Antibody variants against a GIY-YIG domain-containing protein

The target is a GIY-YIG domain-containing protein, possibly a single domain of it. Its site combines a helical face, neighbouring strands and loops, including the C-terminal tail.

Target sequence: MKGTYTLLIKVPKNIEVRIGKLGKINFKKGFYAYVGSALNGLEKRIERHLRKEKKLRWHIDYLLENAEIAEVIYAETDARVECKIAGKLNENLEFVKKFGCSDCKCKSHLFYHTNFSELNNMISEAFKKNKLPWKKLQQRV

Starting antibody Fv, heavy and light variable domains: VH: QVQLVQSGAEVKKPGASVKVSCKASGYIDDFQLMHWVRQAPGQGLEWMGYILPAFIYAKYNEKFKGKATMTSDTSASTAYMELSSLRSDDTAVYYCARGAVSTQYLPAYWGQGTTVTVSS VL: DIVMTQSPSTLSASVGDRVTITCKASQSVGSRLAWYQQKPGKAPKLLISDASTLQSGVPSRFSGSGSGTEFTLTISSLQPDDFATYFCQQYYSLPVTFGQGTKLEIK

Predicted starting complex, target first:
């Protein structure tokens, strides 16, 4: 399965994390949206993000050691829309410079908001604007 | 808390198939893996694989590829494990177990087990 | 596959004894090691995760230690309820693997 996804991440307190070659980054308490895609095995990619048992490889891996995924919004698509989703989020959200951007011209693939519901709505609207029939996985409390 | 309730004991002849069910009740979490583990009589525990139910995405121990098939029905909160072409050495207790949220490869919450007996 | 080897295979002890069970891995598993208790006819019960982290509801007489390739489960003062078979399990890599078990018998 090929597609695009967004991880909604809760950072429960202010933290400082070394993000690979980006160096030390301060993350504020709040909620983050990480935009990614998979060329093959979308299910495998999302499963990898949900588990801690993995070799740290990508910027997001370092953050996820210190944070929890609250929701995953995803769409199966052959279209190359990761950067379009990221661009839409960038219009109205604070972002972490160069995060997850080694292969593109985007300013970031990681976005910040203090309000979970508003961030969730912005992600859903970004998928809707790109005509992506999205699905959701969520952690129950 | 999570409870895992498995289907009842099965007696089968060689060559038949069996489908074991595992129903989760209480707290449902889309992120947690469901493991399957077997225990032959008088023997230790052997990991068969896991499924991520929301995607029906499974990983198998190589020993059970082609023998076991793991599926799920998320609307029923139920995982399934089917064994094909049964032989007498498939006689065992089969457990389902959920992974912990932070340690998914760790089977933390176990069902009661389903005894499968294969005899001619 | 990572082979987990327990010793001893059978252990006889009296109520009140301190008992020790060891588990050796064929290669390093870091601290990704768990201990389970299993009574006849019952599912395994998780006692310890991450080599030394006691699970909720497990009596404090149980403890775990070790890292890398060698791990120990200790029961500081054996109680009648501790009569069971004990398994270690690595969850460092797939396939996850279990030790062959240690049967703890009360004298």
């Amino acid at each position: 399965m090929k597609g695009t996804y967004t991880l909604l991440i809760k950072v429960p307190k202010n933290i400082e994390v070394r993000i690979g070659k980006l160096g030390k980054i301060n993350f504020k308490k709040g909620f983050y949206a990480y935009v990614g895609s998979a060329l093959n095995g979308l299910e495998k990619r999302i499963e990898r993000h949900l588990r801690k048992e993995k070799k740290l490889r990508w910027h997001i891996d370092y953050l996820l050691e210190n944070a929890e995924i609250a929701e995953v919004i995803y769409a199966e698509t052959d279209a190359r829309v990761e950067c379009k989703i990221a661009g839409k989020l960038n219009e109205n959200l604070e972002f972490v410079k160069k995060f997850g951007c080694s292969d593109c011209k985007c300013k970031s693939h990681l976005f910040y908001h203090t309000n979970f519901s508003e961030l969730n709505n912005m992600i859903s609207e970004a998928f809707k604007k790109n005509k992506l029939p999205w699905k959701k996985l969520q952690q129950r409390v | 808390q999570v409870q895992l309730v498995q289907s009842g004991a099965e007696v089968k002849k060689p060559g038949a198939s069996v489908k074991v069910s595992c129903k989760a009740s209480g707290y449902i979490d889309d992120f947690q893996l469901m493991h399957w583990v077997r225990q032959a009589p008088g023997q230790g525990l052997e990991w068969m694989g896991y499924i991520l139910p929301a995607f029906i995405y499974a990983k198998y121990n190589e020993k059970f590829k082609g023998k076991a098939t793991m599926t799920s029905d998320t609307s029923a909160s139920t995982a399934y494990m089917e064994l094909s072409s049964l032989r007498s050495d498939d006689t065992a207790v089969y457990y389902c177990a959920r992974g912990a949220v932070s340690t998914q490869y760790l089977p933390a919450y176990w069902g009661q087990g389903t005894t499968v007996t294969v005899s001619s | 596959d990572i082979v987990m080897t327990q010793s001893p295979s059978t252990l006889s002890a009296s109520v009140g004894d301190r008992v020790t069970i060891t588990c050796k891995a064929s290669q390093s598993v870091g601290s990704r090691l768990a201990w389970y208790q299993q009574k006849p006819g019952k599912a395994p019960k998780l006692l310890i995760s991450d080599a030394s982290t006691l699970q909720s509801g497990v009596p404090s007489r149980f403890s775990g230690s070790g890292s890398g390739t060698e791990f120990t489960l200790t029961i500081s003062s054996l109680q009648p309820d501790d009569f069971a078979t004990y398994f270690c399990q690595q969850y460092y890599s797939l396939p996850v693997t279990f030790g062959q078990g240690t049967k703890l018998e009360i004298k």

The target's helical face runs from Glu43 to Leu50 and leads into the charged loop Arg51 to Lys54. Strands supply Glu68 to Val72, Tyr74, Lys136 and Leu137, while Met1 and the tail, Gln138 to Val141, complete the site.

Numbering is sequential along each chain and follows no antibody scheme. Binder residues are marked heavy or light, and each mutant is compared with the baseline, the best design so far. Every structure and binding effect described here is a computational prediction, not a measurement.

1. Heavy p.Gln104Lys replaces a CDR-H3 glutamine that lies against target Arg51 and hydrogen-bonds through its backbone to target Glu53. In its presence, predicted binding appears diminished. The mutant has no reliable modelled placement; a positive charge beside the arginine may be the problem.

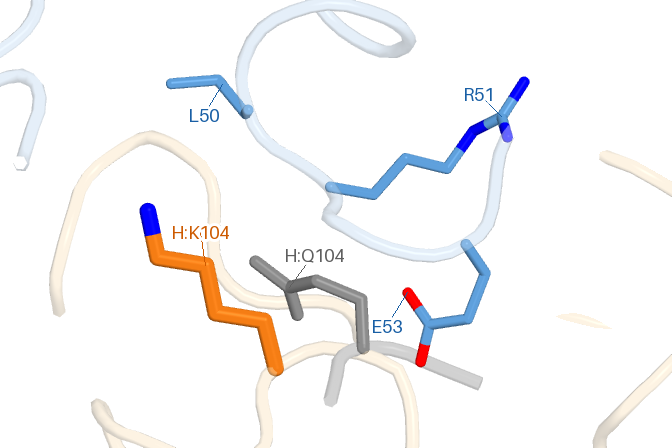
Heavy p.Gln104Lys overlaid on the baseline pose, with the old side chain gray, the new one orange, and target Leu50, Arg51 and Glu53 blue. Throughout, dashed lines are the polar contacts of just the one model drawn; the discussion ignores those that don't recur across predictions.

2. Heavy p.Tyr57Asn removes a CDR-H2 ring that rests on target Glu43, Lys44 and Glu47. This edit is expected to lower affinity. The new contacts are uncertain, but asparagine is probably too small to cover this stretch of helix.

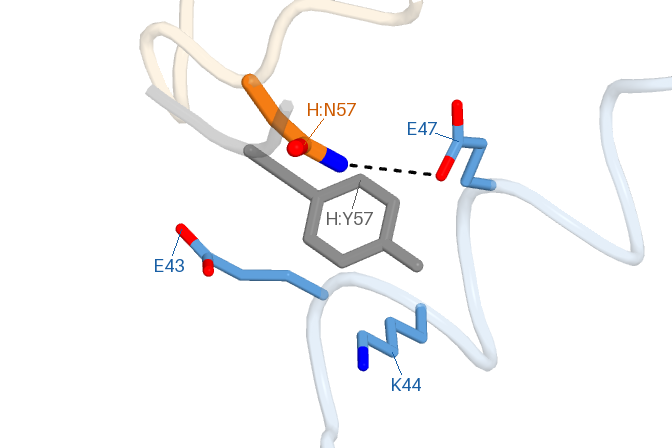
Heavy p.Tyr57Asn with target Glu43, Lys44 and Glu47.

3. Heavy p.Phe31Asn changes a CDR-H1 residue nestled among target Leu50, Ile69 to Val72, and Leu137 to Gln139. The short version: worse predicted binding. No dependable arrangement emerges, and a polar amide presumably suits this largely hydrophobic patch poorly.

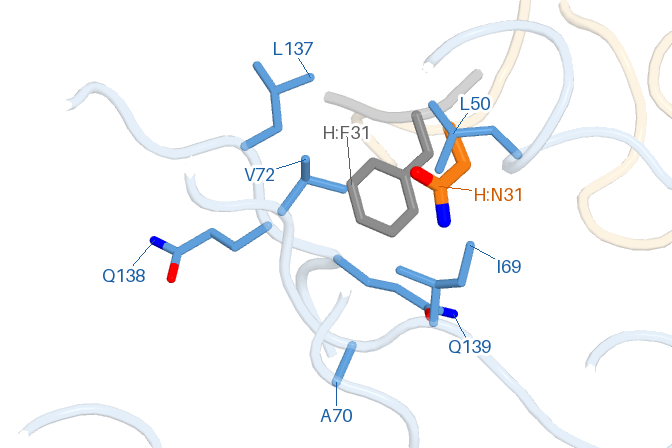
Heavy p.Phe31Asn overlaid on the baseline pose, with target Leu50, Ile69, Val72 and Leu137.

4. Heavy p.Phe55Tyr adds a hydroxyl to the CDR-H2 ring that touches target Glu43, Ile46, Tyr74 and Leu137. With it, modelled binding appears weaker. The geometry is unresolved; the hydroxyl may lack room or a hydrogen-bond partner.

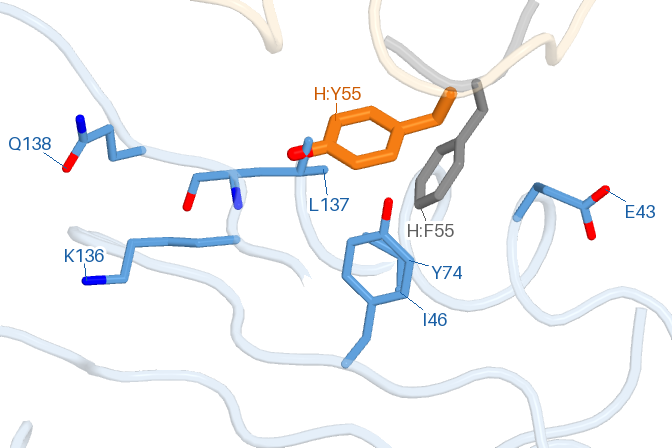
Heavy p.Phe55Tyr overlaid on the baseline pose, with target Glu43, Ile46, Tyr74 and Leu137.

5. Heavy p.Phe31Trp enlarges the ring lying between target Leu50, Ile69 and Leu137. The edit is expected to reduce affinity. The model cannot place this mutant with confidence. Tryptophan keeps the hydrophobic character, so excess bulk is the likelier fault.

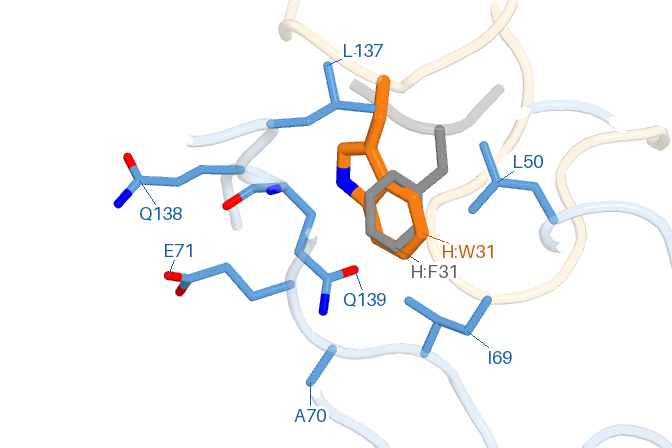
Heavy p.Phe31Trp with target Leu50, Ile69 and Leu137.

6. Heavy p.Val101Glu puts a charge in CDR-H3 where valine only grazes target Leu50 and Gln139. In short, the prediction is worse binding. New contacts cannot be assigned, though a carboxylate here might lose water without finding a partner.

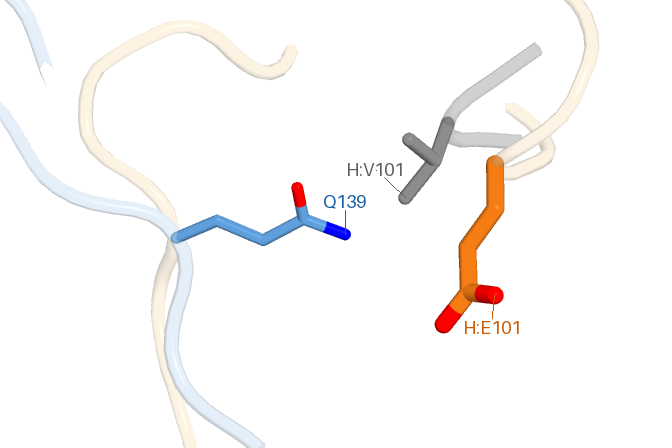
Heavy p.Val101Glu overlaid on the baseline pose, with target Gln139.

7. Heavy p.Leu52Val shortens a CDR-H2 side chain that leans on target Glu47. In its presence, computed binding appears diminished. The fit is uncertain; valine, branching closer to the backbone, may fall short of the helix.

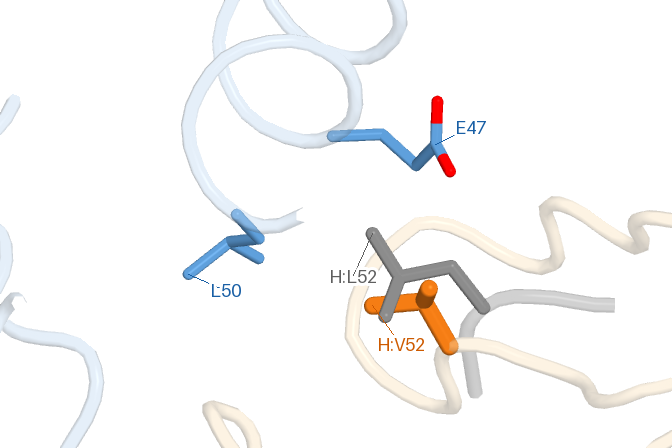
Heavy p.Leu52Val with target Glu47 and Leu50.

8. Heavy p.Phe55Glu substitutes an acid for the ring against target Glu43, Ile46, Tyr74 and Leu137. Affinity is expected to fall. No trustworthy structure results, but glutamate plausibly gives up hydrophobic packing while repelling target Glu43.

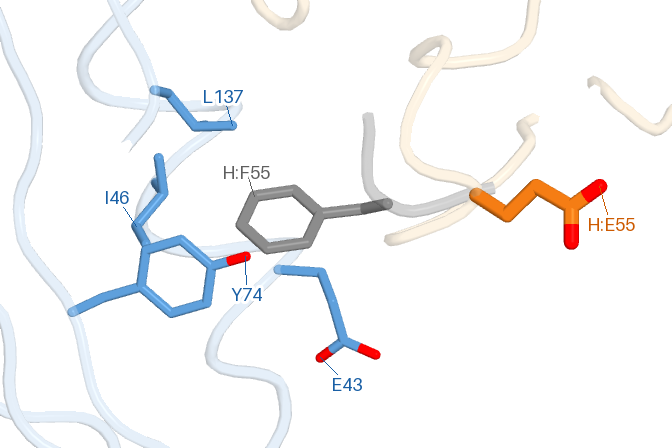
Heavy p.Phe55Glu overlaid on the baseline pose, with target Glu43, Ile46, Tyr74 and Leu137.

9. Heavy p.Tyr105His alters a CDR-H3 residue that lies against target Arg51 and Glu53 and hydrogen-bonds to both, the latter through its backbone. The short version: about the same predicted binding. Histidine touches both residues without those bonds, while heavy Asp29 gains one to the backbone of target Arg140, perhaps compensating. The baseline stays.

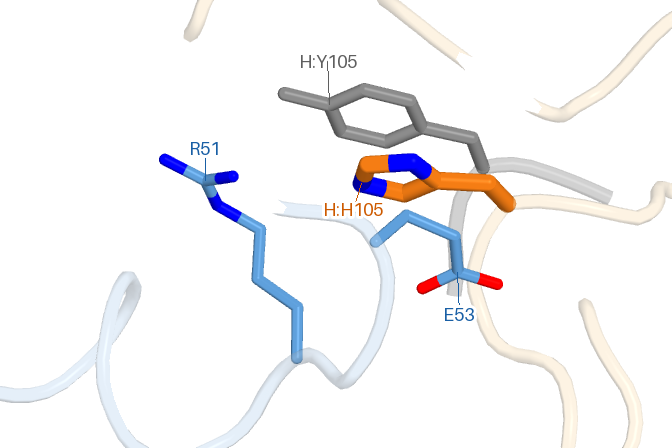
Heavy p.Tyr105His with target Arg51 and Glu53.

10. Light p.Arg32Glu reverses the charge of a CDR-L1 residue touching target Glu53. With this edit, predicted binding appears reduced. The complex is poorly defined; repulsion between the two glutamates is a reasonable inference.

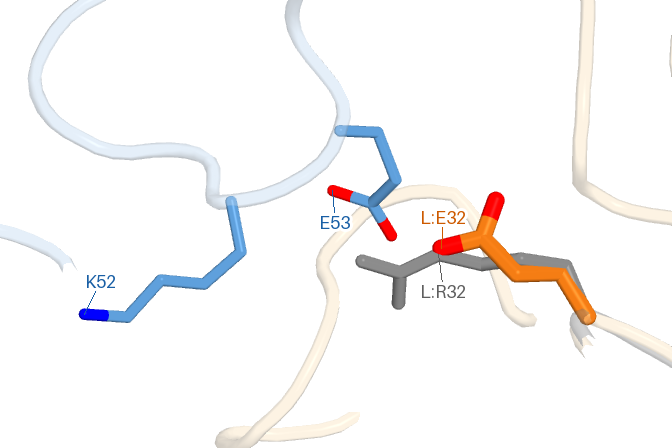
Light p.Arg32Glu overlaid on the baseline pose, with target Lys52 and Glu53.

11. Heavy p.Phe31Leu puts a smaller aliphatic side chain where the ring meets target Leu50, Ile69 to Val72, and Leu137 to Gln139. This edit is expected to raise affinity greatly, and the mutant becomes the baseline. Leucine keeps those contacts except target Ala70 and Val72. Heavy Asp29 and heavy Asp30 gain hydrogen bonds to the target backbone at Arg140 and Gln138 respectively, and heavy Leu52 reaches target Leu50. Heavy Tyr27 loses its bonds to the tail, and heavy Tyr105 its bond to target Arg51. A compact hydrophobe probably lets the surrounding loop settle better.

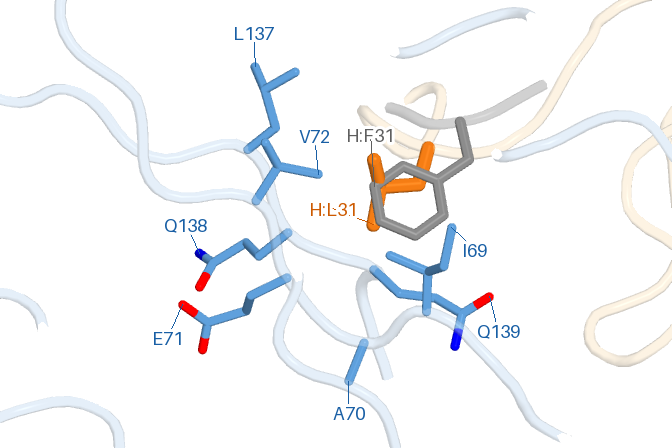
Heavy p.Phe31Leu with target Ile69 to Val72 and Leu137 to Gln139.

12. Heavy p.Tyr50Lys replaces a CDR-H2 tyrosine that both rests on and hydrogen-bonds to target Glu47. In brief, predicted binding is far worse. No reliable placement is found. Although lysine could pair with glutamate, charge apparently cannot stand in for the ring and its well-positioned hydroxyl.

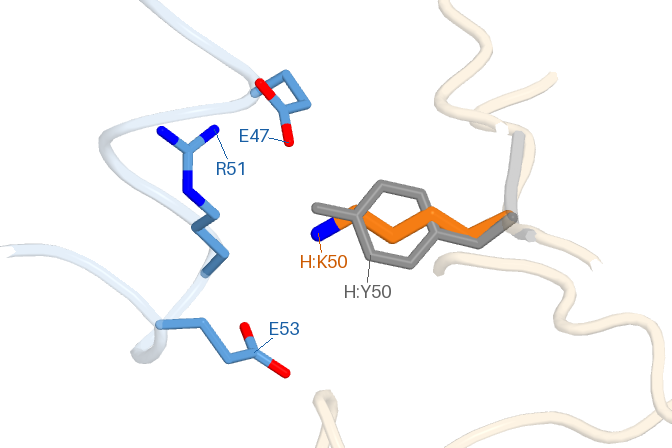
Heavy p.Tyr50Lys overlaid on the baseline pose, with target Glu47, Arg51 and Glu53.

13. Light p.Tyr91Val trims a CDR-L3 residue that just brushes target Lys52 and Glu53. In its presence, modelled binding appears essentially unaffected. Valine lies against target Glu53, and this peripheral position seems not to need a ring. The edit is not kept.

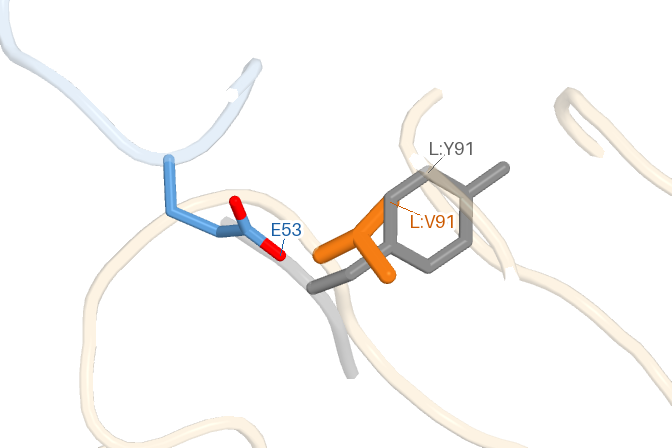
Light p.Tyr91Val with target Glu53.

14. Light p.Ser93Asp adds an acid to CDR-L3 where serine has marginal contact with target Glu53. The edit is expected to raise affinity and joins the baseline. Aspartate makes no lasting target contact. Heavy Gln104, however, gains contact with target Arg51 and hydrogen bonds to target Glu53 and the backbone of target Leu50. Heavy Leu31 loses target Glu71, while heavy Tyr105 and light Arg32 lose target Lys52. The benefit is presumably indirect.

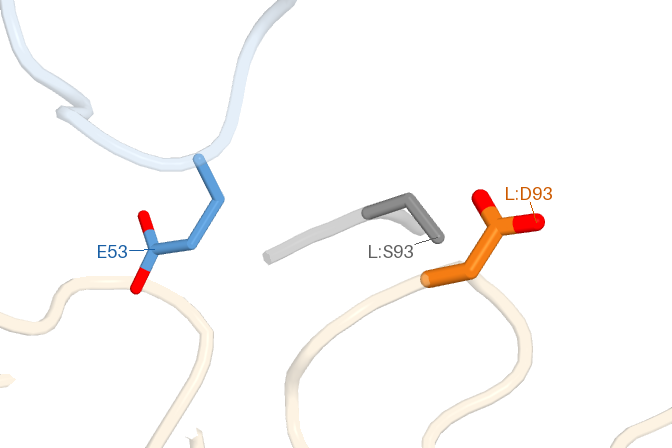
Light p.Ser93Asp with target Glu53.

15. Heavy p.Phe55Leu makes the side chain against target Glu43, Ile46, Tyr74 and Leu137 aliphatic. The short version: worse computed binding. Leucine touches the same residues, so the contacts alone do not explain this; a flat ring may fill the space more fully.

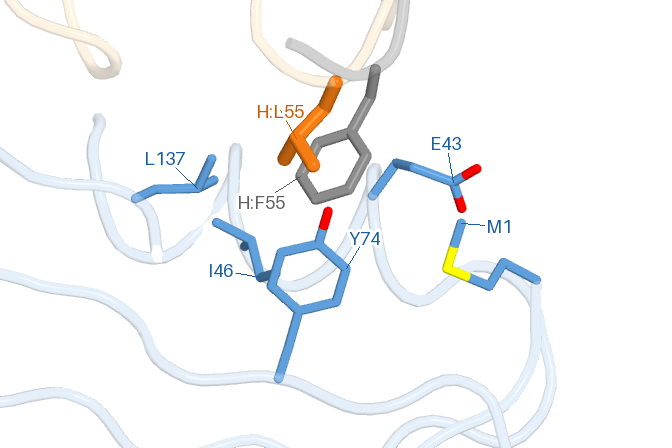
Heavy p.Phe55Leu with target Met1, Glu43, Ile46, Tyr74 and Leu137.

16. Heavy p.Lys59Asp reverses a positive CDR-H2 charge that sits close to target Arg51. With it, predicted binding appears sharply diminished. There is no dependable structure to explain why. Any attraction to the arginine may be outweighed by repulsion from target Glu47.

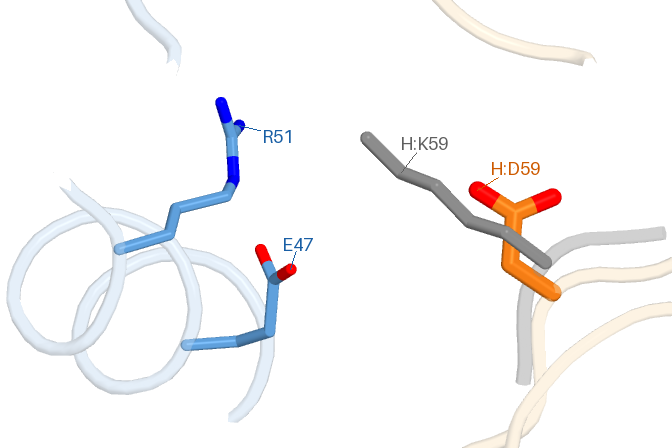
Heavy p.Lys59Asp with target Glu47 and Arg51.

17. Heavy p.Asp29Ser exchanges a CDR-H1 acid resting on target Gln139 for a small, neutral residue. Affinity is expected to rise, and the edit is carried forward. Serine hydrogen-bonds to target Gln139, and heavy Tyr27 now touches and bonds to it too. Heavy Leu31 loses target Ile69, and heavy Ala54 loses target Leu137. The new polar contacts plausibly outweigh those losses.

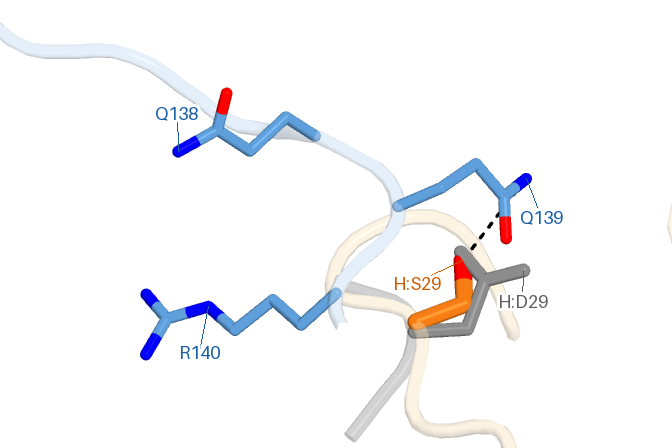
Heavy p.Asp29Ser with target Gln138, Gln139 and Arg140.

The best design in the series is heavy p.Asp29Ser + heavy p.Phe31Leu + light p.Ser93Asp. It is predicted to bind far better than the start, with a confidently modelled interface.

Final sequence: VH: QVQLVQSGAEVKKPGASVKVSCKASGYISDLQLMHWVRQAPGQGLEWMGYILPAFIYAKYNEKFKGKATMTSDTSASTAYMELSSLRSDDTAVYYCARGAVSTQYLPAYWGQGTTVTVSS VL: DIVMTQSPSTLSASVGDRVTITCKASQSVGSRLAWYQQKPGKAPKLLISDASTLQSGVPSRFSGSGSGTEFTLTISSLQPDDFATYFCQQYYDLPVTFGQGTKLEIK

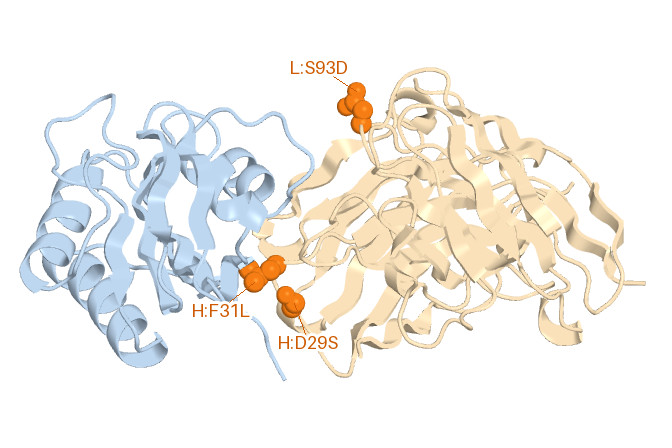
The whole final complex, with the target pale blue, the binder pale orange, and side chains that differ from the start as orange spheres.

The predictions favor an interface carried mainly by the heavy chain, with two distinct hydrophobic preferences. Heavy position 31, against target Leu50, Ala70 and Leu137, does best with leucine, ahead of larger rings or a polar amide. Heavy position 55, against target Ile46, Tyr74 and Leu137, prefers phenylalanine to tyrosine, leucine or glutamate. Around target Glu47, the predictions favor keeping heavy Tyr50, Leu52 and Tyr57.

At the target's tail, they favor serine at heavy 29, which shares target Gln139 with heavy Tyr27, while heavy Asp30 bonds to the backbone of target Gln138 and forms a salt bridge with target Arg140. The charged loop is held by heavy Gln104, heavy Tyr105 and light Arg32. Histidine at heavy 105 and valine at light 91 are tolerated, and aspartate at light 93 helps without steady contact.

The predictions disfavor shortening heavy 52 or 57, lysine at heavy 50 or 104, and acids at heavy 59, heavy 101 or light 32. On this surface of mixed charges, one oppositely charged neighbour is too little reason to add a charge.